Researcher: The target is a cyclophilin TM1367-like domain-containing protein, possibly just one domain of it, and the binder is a nanobody.

Target sequence: MKIRIKFPIGSIEGELNDSDTAKAIYESLPIKARANTWGKEIYFGIPVFKDEENAEAIVNLGDIGYWPPGHALCLFFGPTPVSKGNEIRPASPVNIVGKFNVDLNLLEKVTDGMDITIEKA

Starting nanobody: EVQLVESGGGLVQPGRSLTLSCAASGFTVSNGSNGWYRQAPGKQRELVAAIVKSYRDYADSVKGRFTISRDNAKNSIYLQMNSLRPEDTALYYCAAIDYGGEIKDYWGQGTQVTVSS

Here is the predicted structure of the unmutated complex.
Amino acid sequence: MKIRIKFPIGSIEGELNDSDTAKAIYESLPIKARANTWGKEIYFGIPVFKDEENAEAIVNLGDIGYWPPGHALCLFFGPTPVSKGNEIRPASPVNIVGKFNVDLNLLEKVTDGMDITIEKA
Amino acid sequence: EVQLVESGGGLVQPGRSLTLSCAASGFTVSNGSNGWYRQAPGKQRELVAAIVKSYRDYADSVKGRFTISRDNAKNSIYLQMNSLRPEDTALYYCAAIDYGGEIKDYWGQGTQVTVSS
């Protein structure tokens, strides 16, 4: 399921997988929110209730995650403050819901409170 | 002020049905998403059913037995629970994510469902 992730400063293409969490997210689109940053992670609240679904404590570059405690969508593009070495570690396990094309020049310019729109592509 | 008020819980025999209701005020239920959670003693709270727009989702343990719905005219959310089992015994909570303005989640106080002979 293809998606577009839009910031005022540019956009990134992504794809949601076939997990139940990913389907719920896709059906809630479009989403408008404000970005939060946490190391090399961008996250924001979304209007989706889901519990853990094969949740991962360590994720990969370019993973899209759903964090059940905060009902948040997460974009991982590098280590977080709790990462050890080069691992990418969320605050707690996240459902992996897809992948996005990592554009570091754009992603590293995202600041707290920046507008973000997720839409069907 | 946002309020979520659950009702419809009680003691029922296995195989019977209950309808839980959740009256919302301070926001419009159709502008966001809604869920029913449950927590049995000594267990983690678990999502039972969720609705966003026209999409409905259910825990595997309740698929085919429980149905979530909304009545926009009454600003209310429902959980129809059929073929109840003792393992459905729990405190049931209505929850909402309000999507107007800031994204915030709200919880009711819960209604007890007890399934026993």

Where is the site?

Modeller: It spans a helical patch from target D20 to S28, the following residues through A33, a loop and strand from G45 to D51, and H71. Numbering is sequential along each chain, with no antibody scheme. Every structure and binding outcome here comes from computation rather than experiment.

Researcher: In the binder's CDR2, V52 rests against target S28. Is binding lost with V52Y?

Modeller: Yes, predicted binding declines sharply, so the starting design remains the current lead. The variant has no reliable bound arrangement. Tyrosine's ring is probably too large for the space beside the helix.

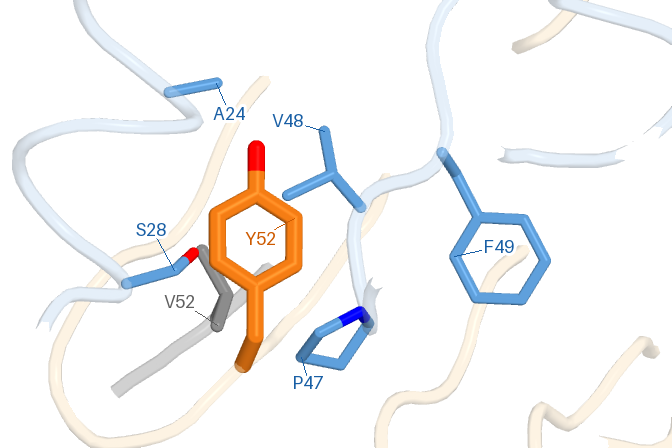
V52Y near target A24, S28 and P47 to F49, with the old side chain gray, the new one orange and target residues blue. In every panel, a dashed line is a polar contact in that particular model; only those that persist from model to model count as bonds in the text.

Researcher: D105 in CDR3 lies against target H71. Is the D105L variant going to bind worse?

Modeller: No, it is predicted to bind better and becomes the current lead. L105 contacts target F49 instead, and binder I103 gains contact with target I46. Leucine plausibly gives the phenyl ring a nonpolar partner while removing a charge that is costly to shield from water.

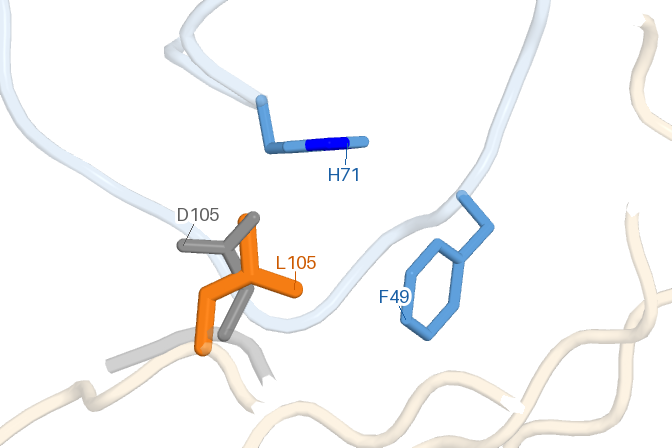
D105L with target F49 and H71.

Researcher: Y55 in CDR2 covers target K23, A24 and E27. Would you classify Y55N as affinity-enhancing, affinity-reducing or neutral?

Modeller: Strongly affinity-reducing in the prediction, with no dependable placement on the target. Asparagine is likely too short and polar to replace a broad ring lying along the helix.

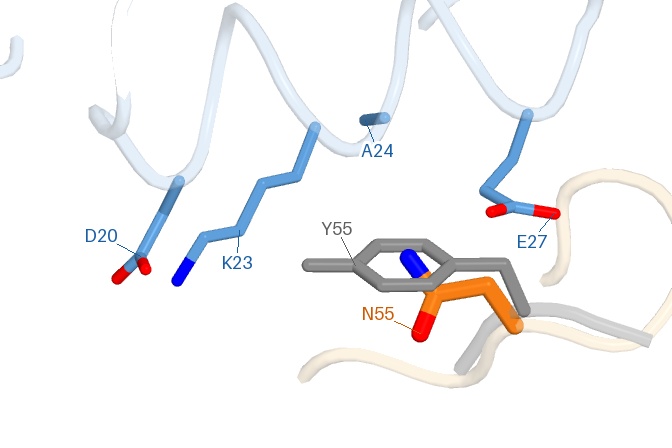
Y55N with target D20, K23, A24 and E27.

Researcher: I103 in CDR3 touches target G45 and I46. Does I103L improve binding?

Modeller: Yes, predicted binding improves, and I103L joins D105L in the current lead. L103 keeps target G45 but loses I46, and binder Y99 stops packing against target K32. Those losses don't explain the gain, though leucine, which branches farther from the backbone, may sit more comfortably.

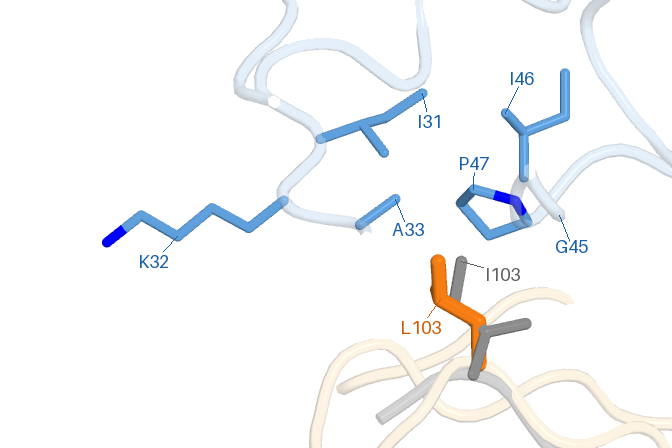
I103L with target I31 to A33 and G45 to P47.

Researcher: A95, at the base of CDR3, contacts target F49. Is binding lost with A95V?

Modeller: Yes, modelled binding falls steeply. V95 still touches target F49, so the contacts alone give no reason. I suspect the extra methyl groups crowd a closely fitted spot.

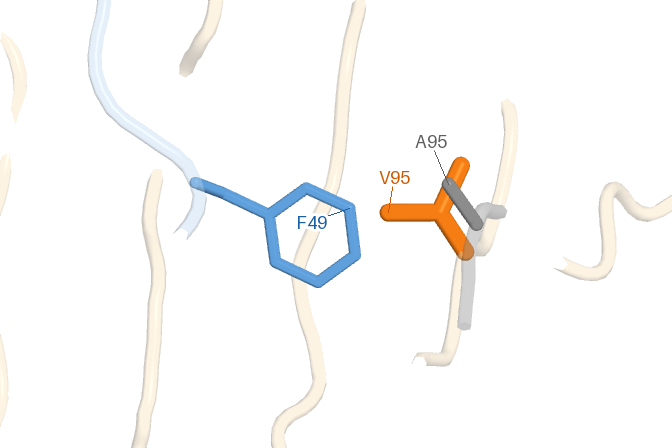
A95V beside target F49.

Researcher: Methionine is longer and more flexible. With it replacing that same alanine against target F49, is the A95M variant going to bind worse?

Modeller: Yes, far worse by prediction. The nanobody adopts a different pose, with M95 only grazing target P69. This suggests that even a flexible chain cannot fit into alanine's space.

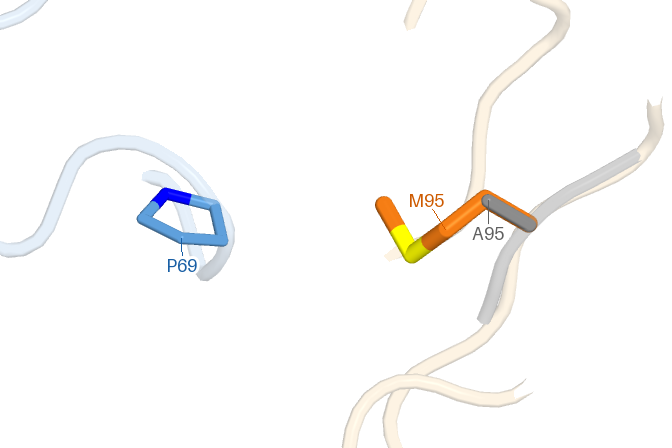
A95M near target P69, with the old binder superimposed on the new pose.

Researcher: G35 in CDR1 just brushes target F49. How would you classify G35L?

Modeller: As heavily reducing predicted affinity, and no convincing complex emerges. Having no side chain, glycine may leave room for the target's ring that leucine would take up.

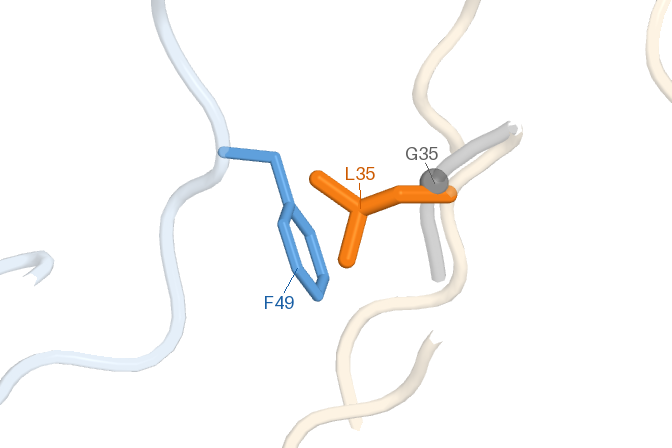
G35L and target F49, with the variant overlaid on the earlier design's pose.

Researcher: S33 in CDR1 hydrogen-bonds to the backbone of target P47 and sits against P47 and F49. Does S33I improve binding?

Modeller: No, it makes predicted binding much worse, leaving the pose uncertain. Isoleucine has no hydroxyl for that hydrogen bond, and its bulk probably adds crowding.

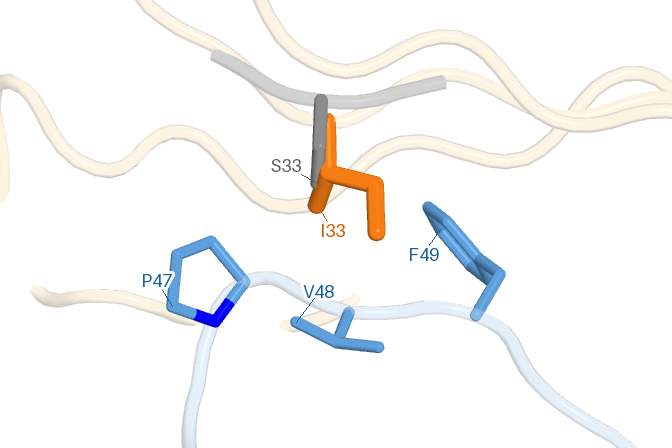
S33I with target P47, V48 and F49, overlaid on the earlier design's pose.

Researcher: A96 in CDR3 makes only glancing contact with target F49. Is binding lost with A96W?

Modeller: Yes, computed binding drops greatly, and the nanobody finds no settled position. Such a large ring might disturb the base of CDR3 or obstruct the target's approach.

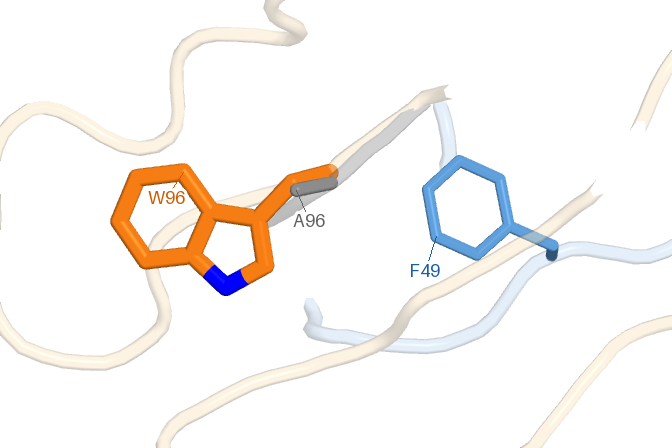
A96W and target F49, overlaid on the earlier design's pose.

Researcher: Y99 in CDR3 leans on target P47. Is the Y99L variant going to bind worse?

Modeller: Yes, it is predicted to be worse. L99 still reaches target P47, so the difference may lie in the quality of the contact. Aromatic faces often pair well with proline rings, and leucine offers no such face.

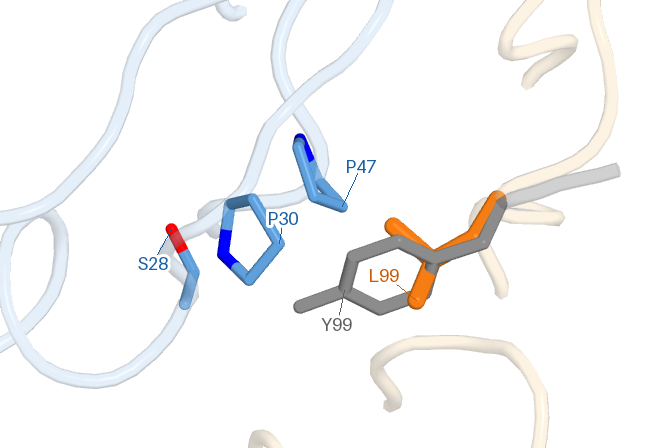
Y99L with target S28, P30 and P47.

Researcher: Back at binder S33, with its hydrogen bond to target P47 and contact with F49, threonine would keep a hydroxyl. Is S33T enhancing, reducing or neutral?

Modeller: It greatly reduces expected affinity and yields no trustworthy pose. A hydroxyl alone seems insufficient, and even an added methyl may exceed the available room.

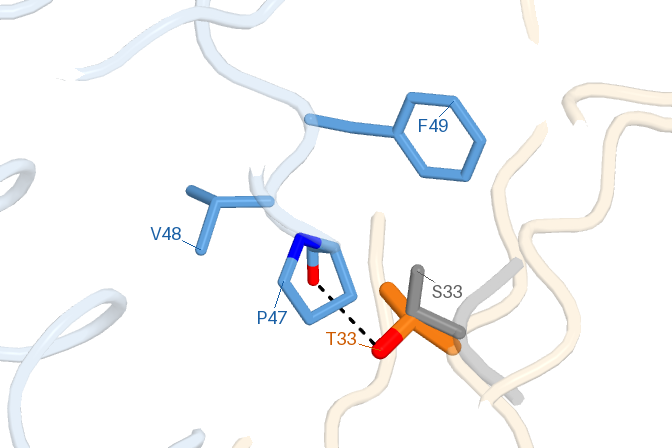
S33T with target P47, V48 and F49.

Researcher: A50 in CDR2 lightly touches target F49. Does A50Y improve binding?

Modeller: No, modelled binding is far worse, without a well-defined complex. Aromatic rings can pack well together, but there is probably no space for another here.

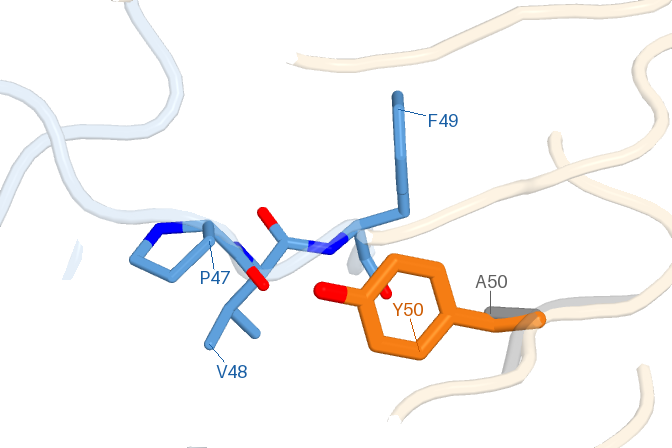
A50Y with target P47, V48 and F49, overlaid on the earlier design's pose.

Researcher: Tryptophan would put a broad ring where binder S33 meets target P47 and F49. Is binding lost with S33W?

Modeller: Yes, the predicted decline is large, and the placement is unreliable. That fits the crowding inferred from isoleucine and threonine.

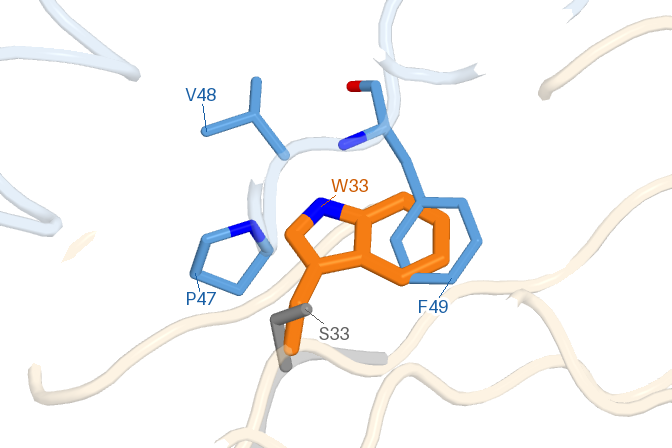
S33W with target P47, V48 and F49, overlaid on the earlier design's pose.

Researcher: Asparagine can donate a hydrogen bond, as binder S33 does to target P47. Is the S33N variant going to bind worse?

Modeller: Yes, much worse in the prediction, again with no clear pose. All these replacements are larger than serine, so size appears to limit this position whether or not the side chain is polar.

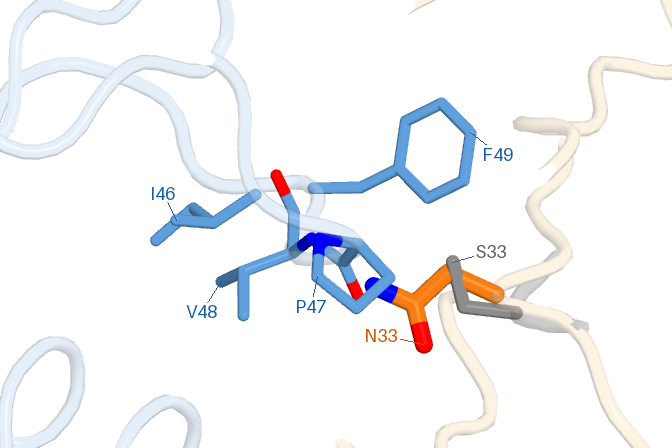
S33N with target I46 to F49, overlaid on the earlier design's pose.

Researcher: K53 in CDR2 hydrogen-bonds to the backbone of target L29. How would you classify K53R?

Modeller: About neutral for predicted affinity, so the current lead keeps lysine. R53 hydrogen-bonds to the backbones of target S28 and P30 and rests against S28. It apparently trades one backbone attachment for another of similar value.

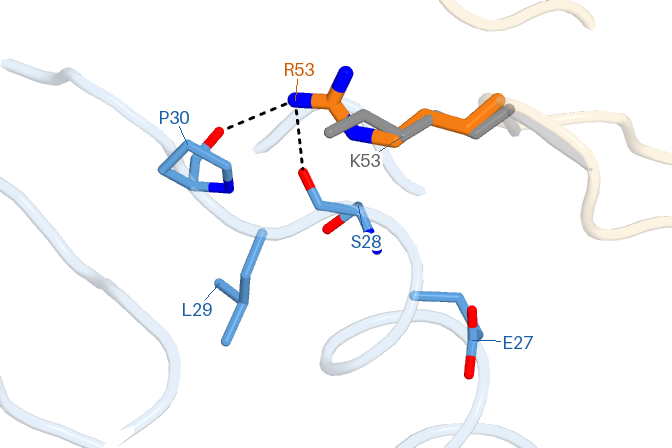
K53R with target E27, S28, L29 and P30.

Researcher: Binder L105 sits against target F49. Does L105Y improve binding?

Modeller: No, it makes computed binding worse, and leucine stays. Y105 contacts target H71 instead of F49, as aspartate does in the starting design. Both comparisons suggest that F49 is the more valuable partner for this position.

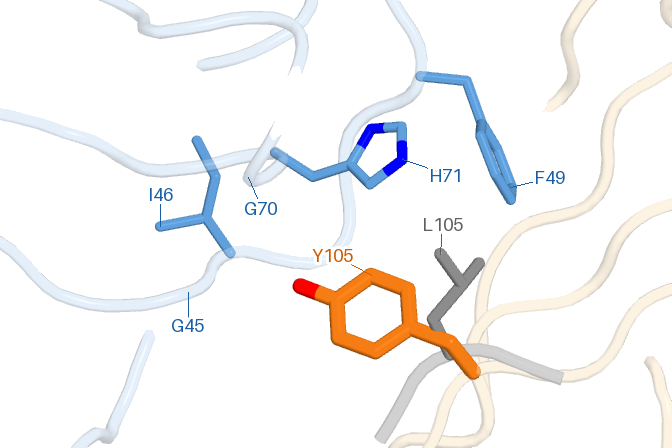
L105Y with target G45, I46, F49, G70 and H71.

Researcher: G32 in CDR1 has no consistent contact with the target. Is binding lost with G32A?

Modeller: No, predicted binding is gained, and the current lead takes on G32A. Binder A32 has no persistent target contact either, so the cause is unclear. Alanine restricts the backbone more than glycine and might steady the loop that carries S33.

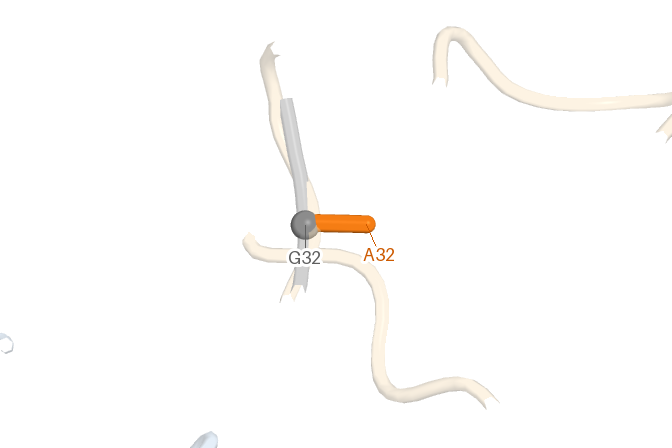
G32A, with no target residue close enough to be drawn.

Researcher: Returning to binder A95 and its contact with target F49, is the A95L variant going to bind worse?

Modeller: Yes, it is expected to bind far worse, and no credible pose appears. Together with valine and methionine, leucine points to a space too tight for much more than alanine's methyl.

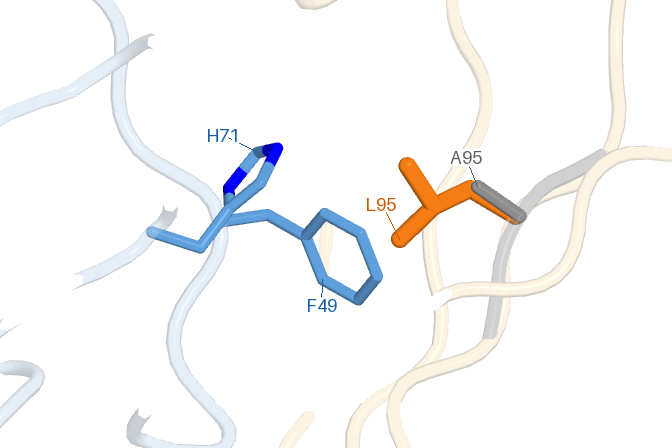
A95L with target F49 and H71, overlaid on the earlier design's pose.

Researcher: Which design ranks highest overall?

Modeller: The one carrying G32A+I103L+D105L. Its predicted binding is far better than the starting design's, and its interface is modelled with confidence.

Its sequence: EVQLVESGGGLVQPGRSLTLSCAASGFTVSNASNGWYRQAPGKQRELVAAIVKSYRDYADSVKGRFTISRDNAKNSIYLQMNSLRPEDTALYYCAAIDYGGELKLYWGQGTQVTVSS

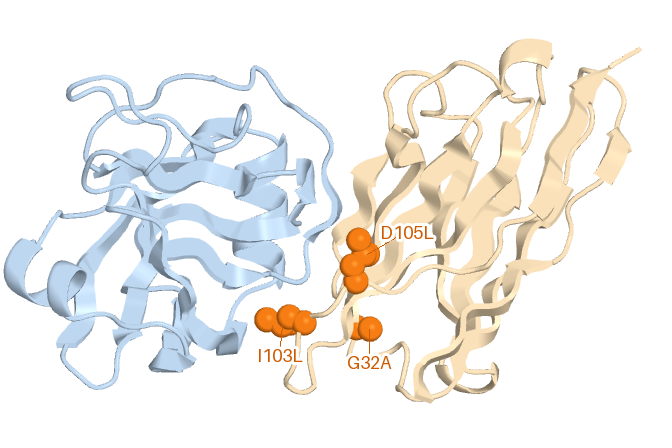
The whole final complex, with the target pale blue, the binder pale orange and the side chains that differ from the start as orange spheres.

Researcher: What does this target want from a binder?

Modeller: The predictions favor a close, largely nonpolar fit around target F49, supplied by binder S33, Y37, L47, A95, I97 and L105. Leucine is preferred to aspartate or tyrosine at 105. Target P47 takes a backbone hydrogen bond from binder S33 and also meets I97, Y99 and L103. There, tyrosine does better than leucine at 99, and leucine better than isoleucine at 103.

Along the target's helix, the predictions favor the ring of binder Y55 and a compact V52, while lysine or arginine at 53 can hydrogen-bond to the nearby backbone. Alanine is preferred to glycine at binder position 32, perhaps for loop shape. Binder D57 forms a salt bridge with target K50, and the backbone of binder L47 hydrogen-bonds to target D51, though no variant tests either.

The main thing to avoid is added bulk at binder S33, G35, A50, V52, A95 and A96. Every enlargement tried there sharply lowers predicted binding, probably because these small residues leave the room that the target needs.